# A minibinder against a bacterial CapA domain

The surface this binder covered was built mainly from β-strands, rich in isoleucine, valine and phenylalanine and bordered by loops. It offered nonpolar side chains to pack against and a stretch of backbone with which another strand could pair. It belonged to a bacterial capsule synthesis protein CapA domain-containing protein, and the sequence here may be just one domain of it.

The target sequence: MNIKYSGIENRFETAILKKNGVRSGFVSFAPNLAAVKLNDYAKVRKRITKTKQKADIVIVMFHGGAEGKQAEHLPFDTEIFYGENRGNVVEFARLAVDSGADVVFGQGPHVTRAVELYRDRFISYSGGNFATYGAINTSGISGIAPIFKIITDKQGRFVSGNIIPITQVGDKIPKIDPEKTVIGRIIYLNRSDFPKGNGLDVSPDGSITRR

The starting minibinder, 71 residues long: MILIYRFYGKDPDVYPDKAPDVVPVFTDDENAERPKVNYFYADEDGNVKDIEQKEYTKEEYKKLKKEWEEQ

Computed backbone of the complex, before any changes:
């Protein structure tokens, strides 16, 4: 299988970037092609904590979970995909926040998943699909994705956010989705996967506020 | 306030004040025959309102990507 994800780092190391006086730390994890695997919690904690010591804002990115249209829902358990352990993404993302991550962005399922606010930090469990090559499925829920705009304070606490709804269904060209389908999917998934609440209100226009 | 964008198809960007009016996203392998760039245009509130895809030669794409990464 020859699959690439545009915008996903192939490196398994941290990066520290400084822009206008703010140090941003970027840390990536994956189930199988990473120096630190997402299911090695001792090393995950150590890598994130060390990065937080060097940065004002720490962003964690991960590839995890099962794939395909059947993988929209969070199982709150270890996910197996074709015999491979793809991690427990809820357990991982919450550990990442506990270790110093200020924002967590998941990827891997090729479908959009729910979001949550955990200890004042924003978590996206999957931002859907991006087609770099014509072989990637972009039909239906596999062809919609959010752009997240997340606003934090200087300590990384969530203040507000917005979802810009994208579709590439049909011609595989990304465009603003006037039907806002991915926003409706996220609202549904938040309610379904977090029946007692996910800490956030997502409006039909894409605004994200603290509940 | 710190703005963090997760644009479709690229790593997150962090902006301590204001994001740029346009963000190029280099979405194809630089060795693809007809590589493409997606340009994300933001309004005055920082919300993306338009996307344009442009096709380049391999040489043009590599030059644009290098220039953007070196800012």
């Amino acid at each position: 299988m020859n699959i690439k994800y545009s915008g996903i780092e192939n490196r398994f190391e941290t990066a520290i970037l400084k822009k206008n006086g703010v140090r941003s730390g970027f840390v990536s994890f994956a189930p199988n092609l990473a120096a630190v695997k997402l299911n090695d919690y001792a090393k995950v904690r150590k890598r994130i904590t060390k990065t937080k010591q060097k940065a004002d804002i720490v962003i964690v990115m991960f590839h995890g979970g099962a794939e395909g249209k059947q993988a929209e829902h969070l199982p709150f358990d270890t996910e197996i995909f074709y015999g491979e352990n793809r991690g427990n993404v809820v357990e991982f993302a919450r550990l990442a926040v506990d270790s110093g991550a200020d924002v967590v962005f998941g990827q891997g399922p090729h479908v959009t998943r729910a979001v949550e606010l955990y200890r004042d930090r924003f978590i996206s469990y999957s931002g859907g699909n991006f087609a770099t090559y014509g072989a990637i499925n972009t039909s239906g829920i596999s062809g919609i994705a959010p752009i997240f705009k997340i606003i934090t304070d200087k300590q990384g606490r969530f203040v507000s956010g917005n979802i810009i709804p994208i579709t590439q269904v049909g011609d595989k060209i990304p465009k603003i989705d006037p039907e806002k389908t991915v926003i409706g999917r996220i609202i549904y998934l938040n309610r379904s996967d977090f029946p007692k609440g996910n800490g956030l209100d997502v409006s039909p226009d894409g605004s994200i506020t603290r509940r | 306030m710190i703005l963090i964008y997760r644009f479709y198809g690229k790593d997150p960007d962090v902006y301590p004040d204001k994001a740029p009016d346009v963000v190029p996203v280099f979405t194809d392998d630089e060795n693809a025959e007809r590589p493409k760039v997606n340009y994300f245009y933001a309004d005055e509130d920082g919300n993306v309102k338009d996307i344009e895809q442009k096709e380049y030669t391999k040489e043009e794409y590599k030059k644009l990507k290098k220039e953007w990464e070196e800012q």

Every structure and binding outcome here was estimated by computer, and none was measured.

In the starting model, binder Ile2, Ile4 and Arg6 made backbone hydrogen bonds with target Thr152, Ile150 and Phe148, respectively. The binder's second strand laid Pro12 and Val14 against target Ile59, while its Phe40 and Val48 covered target Ile147. Each candidate carried one swap in the incumbent, the best binder so far, and a swap was carried forward only if it improved the prediction.

## Loops around the interface

The first candidate changed glycine 9 to glutamine, in a binder loop that only grazed target Ser6, Gly7 and Phe130. Its predicted affinity sank below the incumbent's. No reliable bound arrangement emerged, so contacts could not explain the loss. Glycine allows backbone angles that other residues resist, and this turn may have needed that freedom.

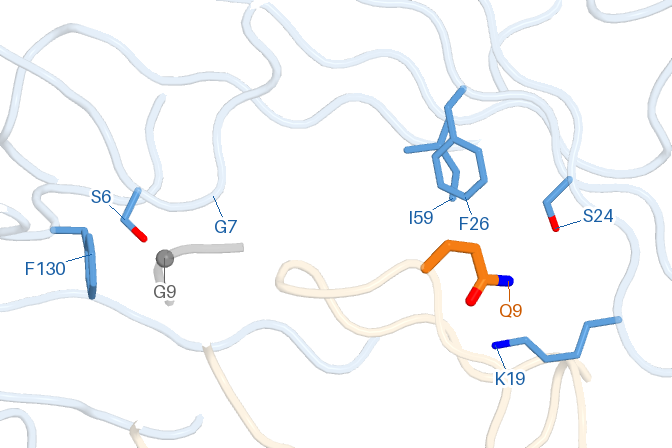
Glycine 9 to glutamine, laid onto the earlier pose near target Ser6, Gly7 and Phe130, with the old residue gray, the new one orange and target residues blue. Here and below, any dashes link polar atoms that lie close in one sampled model; the text follows the consensus of the predictions, so the two can differ.

Next came threonine 27 to tyrosine, at a loop position that brushed target Thr132. With this swap, the binder was predicted to hold the target about as firmly, so threonine stayed. The new ring rested on target Tyr133, but binder Tyr8 lost its packing against target Asn129, and the small changes may have cancelled.

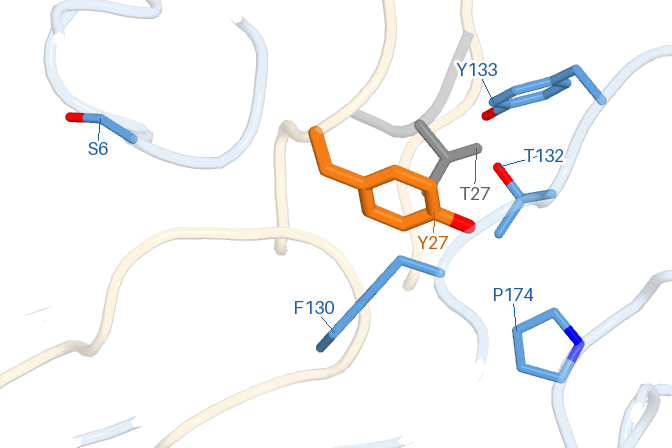
Threonine 27 to tyrosine, with target Phe130, Thr132 and Tyr133.

Another loop swap took aspartate 45 to tyrosine, where the binder's backbone had hydrogen-bonded to target Lys149. By the prediction, this made a far looser binder, and it was dropped. The candidate could not be placed with confidence. Aspartate often stabilizes turns, and a bulky ring may have upset this one.

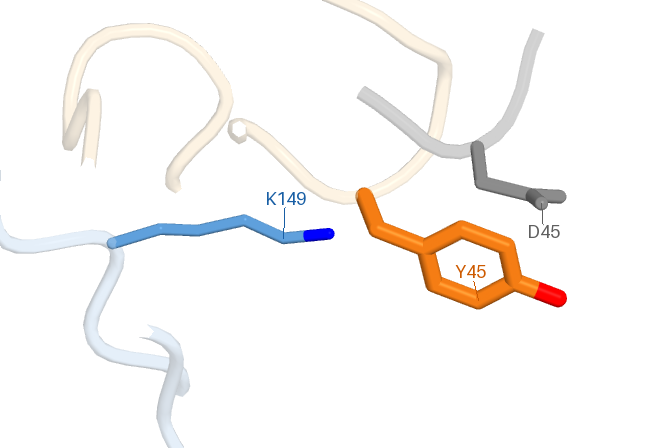
Aspartate 45 to tyrosine, laid onto the earlier pose beside target Lys149.

## The first and second strands

On the first strand, a candidate changed tyrosine 5 to leucine. The tyrosine had lain against target Lys149. This variant was modelled to be about as good a binder as the incumbent, which stayed. Leucine leaned on the same lysine, suggesting that either side chain could cover its hydrocarbon stem in this arrangement.

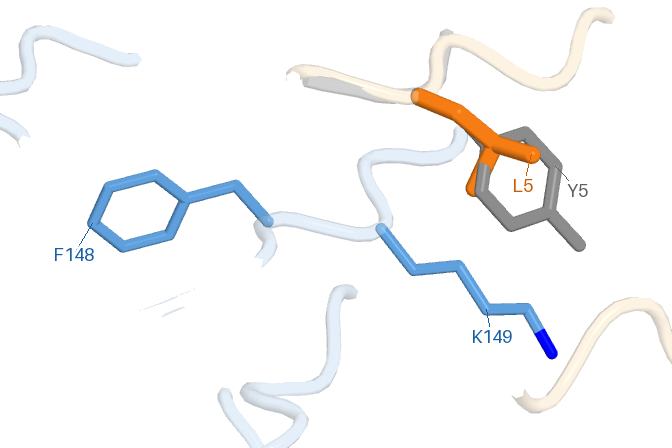
Tyrosine 5 to leucine, with target Phe148 and Lys149.

Then came tyrosine 8 to threonine. The tyrosine had hydrogen-bonded to target Gln168 and the backbone of target Asn129 and Ala131, with Phe130 and Ala145 among its packing partners. What the swap did, basically, was leave predicted binding as it was, and it was not kept. Threonine still met target Phe130 and found a hydrogen bond to the backbone of target Gly127, which perhaps compensated.

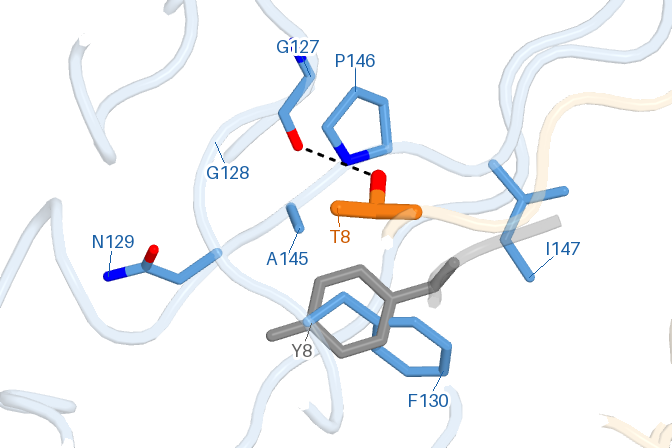
Tyrosine 8 to threonine, with target Gly127, Asn129 and Phe130.

On the second strand, the swap was proline 12 to valine, over target Ile59, Met61 and Phe105. Introduced into this binder, it was a predicted improvement, and the candidate became the incumbent. Valine kept those partners and added target Phe26, while binder Lys10 gained contact with target Glu9. A branched, nonpolar side chain probably suited this greasy patch, and valine also fits a strand more readily than proline does.

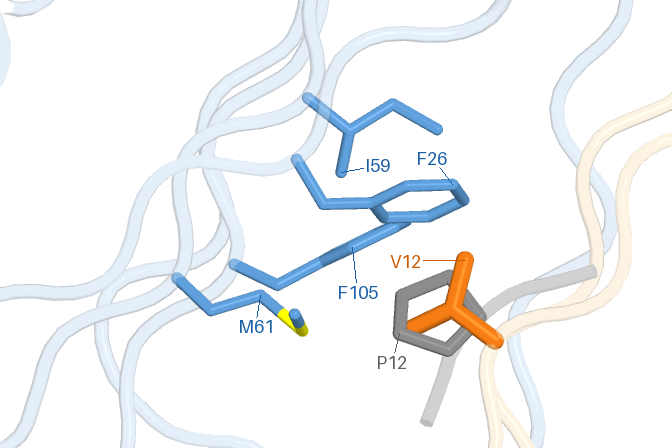
Proline 12 to valine, among target Phe26, Ile59, Met61 and Phe105.

## The rim near target Tyr133 and Ile176

With Val12 in place, the next candidate changed aspartate 28 to threonine, in a binder loop that skimmed target Tyr133. Computed affinity stayed roughly level with the incumbent's, and aspartate remained. Threonine made only glancing contact with target Thr132, probably too little to matter.

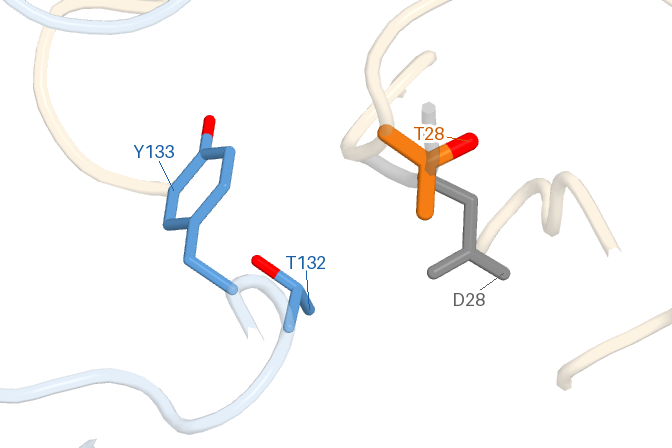
Aspartate 28 to threonine, with target Thr132 and Tyr133.

Next door, the swap was threonine 27 to phenylalanine. In this incumbent the threonine lay just within reach of target Ala131 and Tyr133. With phenylalanine, the binder was expected to hold on about as firmly, and the incumbent stood. The ring settled against target Thr132. Neither aromatic residue had helped here, perhaps because this rim was too exposed to bury a ring.

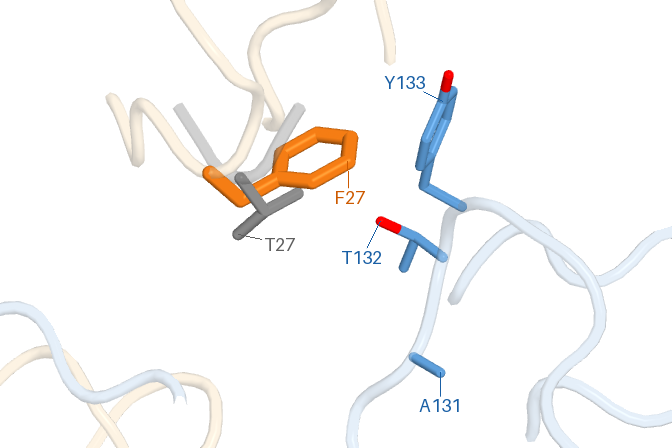
Threonine 27 to phenylalanine, with target Ala131, Thr132 and Tyr133.

On the fifth strand, a candidate took aspartate 50 to phenylalanine, where there had been only faint contact with target Ile176. The swap made a much looser binder in the prediction and was discarded. With no trustworthy pose, the cause remained unclear. A large nonpolar ring may have been a poor substitute for a charge that faced water.

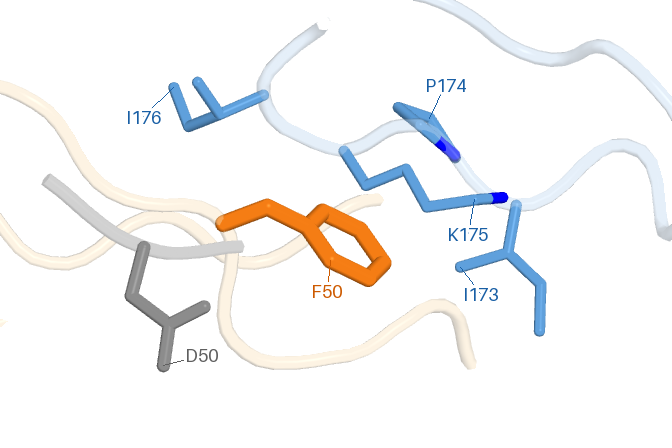
Aspartate 50 to phenylalanine, near target Pro174, Lys175 and Ile176.

## The strand pairing at target Phe148

Back on the first strand came arginine 6 to alanine. The arginine had packed against target Phe105 and Phe148, hydrogen-bonded to target Gln107, and paired its backbone with that of Phe148. The variant was computed to bind about as well as the incumbent and was not adopted. Alanine retained the backbone pairing and the Phe105 contact, so the long charged side chain apparently offered little net benefit.

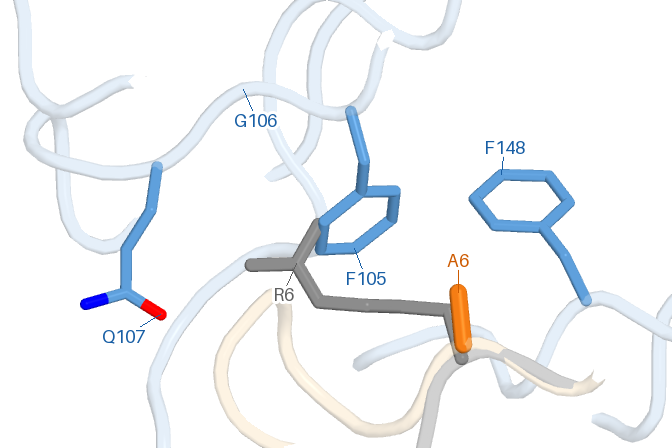
Arginine 6 to alanine, with target Phe105, Gln107 and Phe148.

Starting from those same arginine contacts, another candidate changed arginine 6 to tyrosine. What this did was boost predicted binding, and Tyr6 joined Val12 in the incumbent. The tyrosine lay against target Ile147 and Lys149 and gave up the backbone bond to Phe148.

Its neighbors changed partners too. Binder Met1 moved to target Val22, binder Ile2 took over target Ile151, and binder Leu3 took over target Ile57. Side chains alternate between the faces of a strand, so this pattern suggested that the pairing had slipped by one residue. The gain may have come from reseating the whole strand as much as from the ring itself.

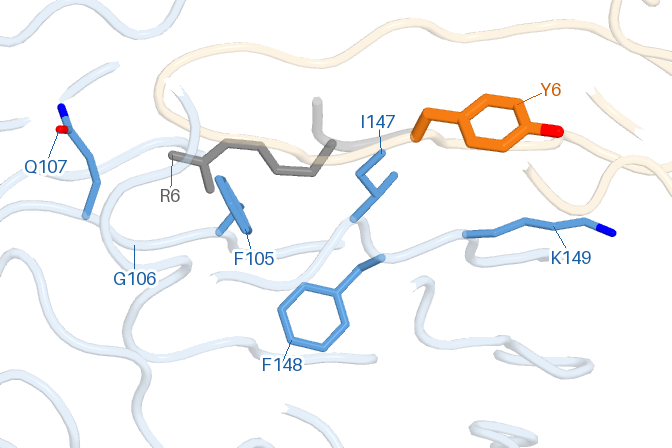
Arginine 6 to tyrosine, with target Phe105, Ile147, Phe148 and Lys149.

## The fourth strand and its loop

The next swap was aspartate 45 to asparagine, again at the backbone hydrogen bond to target Lys149. In this binder it was predicted to be neutral, and it was left behind. The hydrogen bond survived. The negative charge therefore seemed dispensable, and the earlier trouble with tyrosine more likely reflected size or turn geometry.

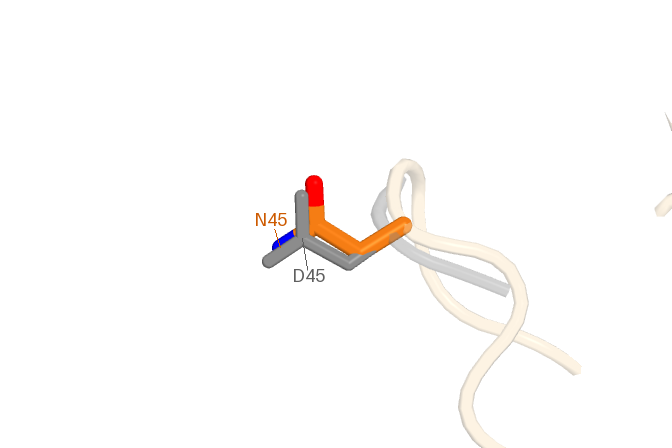
Aspartate 45 to asparagine, with no target residue near enough to be drawn.

Nearby, a candidate changed alanine 42 to leucine, at a strand position with no lasting target contact. Its predicted affinity rose above the incumbent's, and Leu42 was carried forward. Leucine made no steady contact either, although binder Ile4 gained packing against target Ile151, and binder Asn47 against target Asn162. The effect was presumably indirect, perhaps through better packing within the binder.

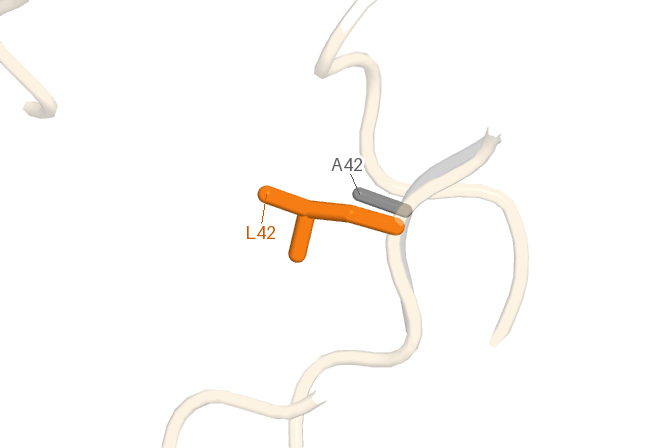
Alanine 42 to leucine, with no target residue within drawing range.

## The target's amino terminus and central strands

On the incumbent bearing Tyr6, Val12 and Leu42, the next swap was aspartate 13 to valine. This second-strand aspartate had lightly touched target Ile3 and Lys4. With valine, the modelled binder held the target far less firmly, and the swap was rejected. Valine made the same faint contacts, but the pose shifted: binder Met1 returned to target Ile151 and Val159, and binder Ile2 to target Ile57, as in the starting design. The swap may have exposed a nonpolar group without burying anything in return.

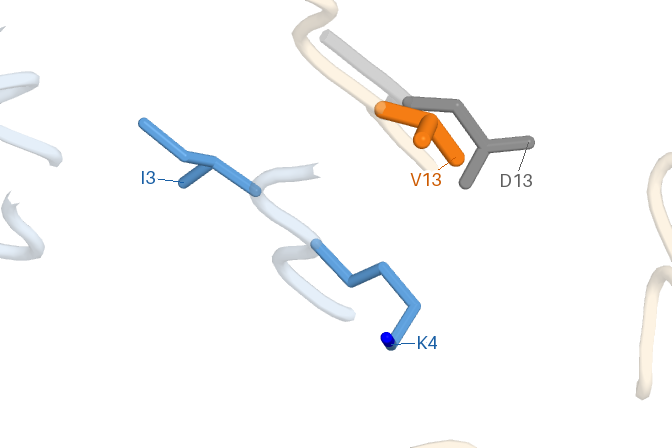
Aspartate 13 to valine, with target Ile3 and Lys4.

A related candidate took aspartate 13 to isoleucine, from the same light contact with target Ile3 and Lys4. This too was predicted to make a far looser binder and was set aside. Isoleucine did pack against target Asn2 and Lys4, but the binder's first residues again reverted to their old partners. Nonpolar side chains that branch close to the backbone seemed ill suited here.

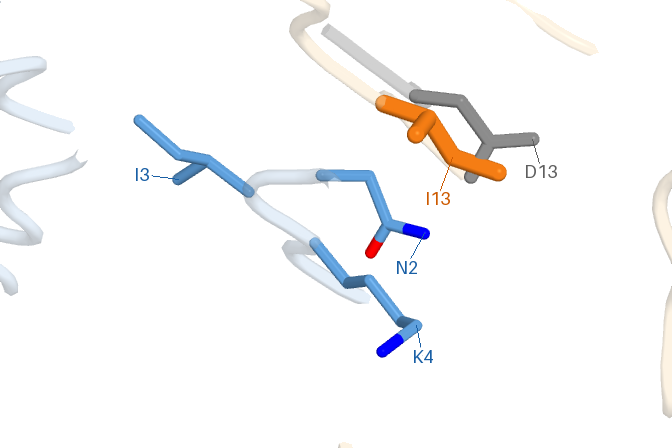
Aspartate 13 to isoleucine, with target Asn2, Ile3 and Lys4.

Then came aspartate 13 to proline, once more beside target Ile3 and Lys4. The variant was predicted to be about as good a binder as the incumbent, which kept its place. Proline just brushed target Ser6, and the pose shifted with the same reversion. Neither that reversion nor the lost charge could alone explain the valine and isoleucine results. Local backbone shape may have mattered, since those residues favor extended strands, whereas aspartate and proline suit bends.

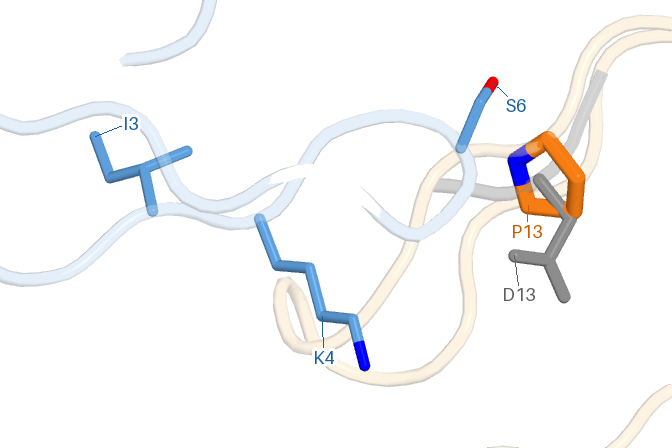
Aspartate 13 to proline, with target Ile3, Lys4 and Ser6.

On the first strand, a candidate changed tyrosine 6 to tryptophan, replacing the ring that lay against target Ile147 and Lys149. This was a setback for predicted binding, and tyrosine stayed. The pose shifted, and tryptophan reached target Phe105, Gly106, Ser124, Gly127 and Phe148, restoring the backbone bond to Phe148. Binder Met1 returned to target Ile151. The larger ring probably drew the strand back to its original pairing, at a cost its own packing did not repay.

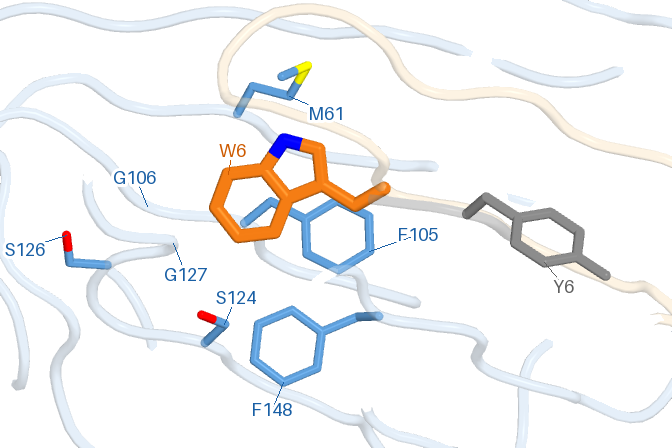
Tyrosine 6 to tryptophan, with target Phe105, Gly106, Ser124, Gly127 and Phe148.

## The whole interface

The best design combined proline 12 to valine, arginine 6 to tyrosine and alanine 42 to leucine. It was predicted to bind far better than the starting design, and its interface was modelled with confidence.

Its sequence: MILIYYFYGKDVDVYPDKAPDVVPVFTDDENAERPKVNYFYLDEDGNVKDIEQKEYTKEEYKKLKKEWEEQ

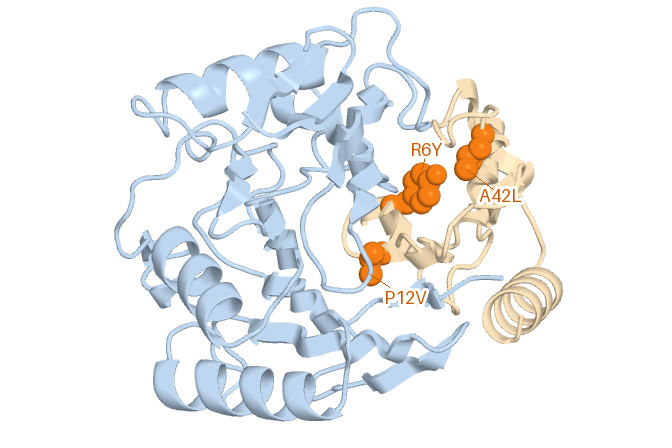
The final complex, with the target pale blue, the binder pale orange, and binder Tyr6, Val12 and Leu42 as orange spheres.

The predictions favored a first strand whose Leu3, Tyr5 and Phe7 paired with the backbone of target Thr152, Ile150 and Phe148, one binder residue along from where the pairing began. That put binder Tyr5 against target Ile57, Ile59 and Val103, and binder Phe7 against target Met61 and Phe105. The neutral swaps at binder positions 5 and 8 predated this arrangement, so that tolerance may not have carried over. Binder Val12 and Val14 paired with the backbone of target Tyr5 and Ile3, while binder Phe40 and Val48 still covered target Ile147.

Among the binder side chains tried, the predictions preferred tyrosine at 6, a compact nonpolar valine at 12 and leucine in a supporting role at 42, with glycine retained at 9 and a small polar residue at 45. They gave no reward for aromatic rings at 27. They argued against tryptophan at 6 and glutamine at 9, and most strongly against valine or isoleucine at 13, tyrosine at 45 and phenylalanine at 50.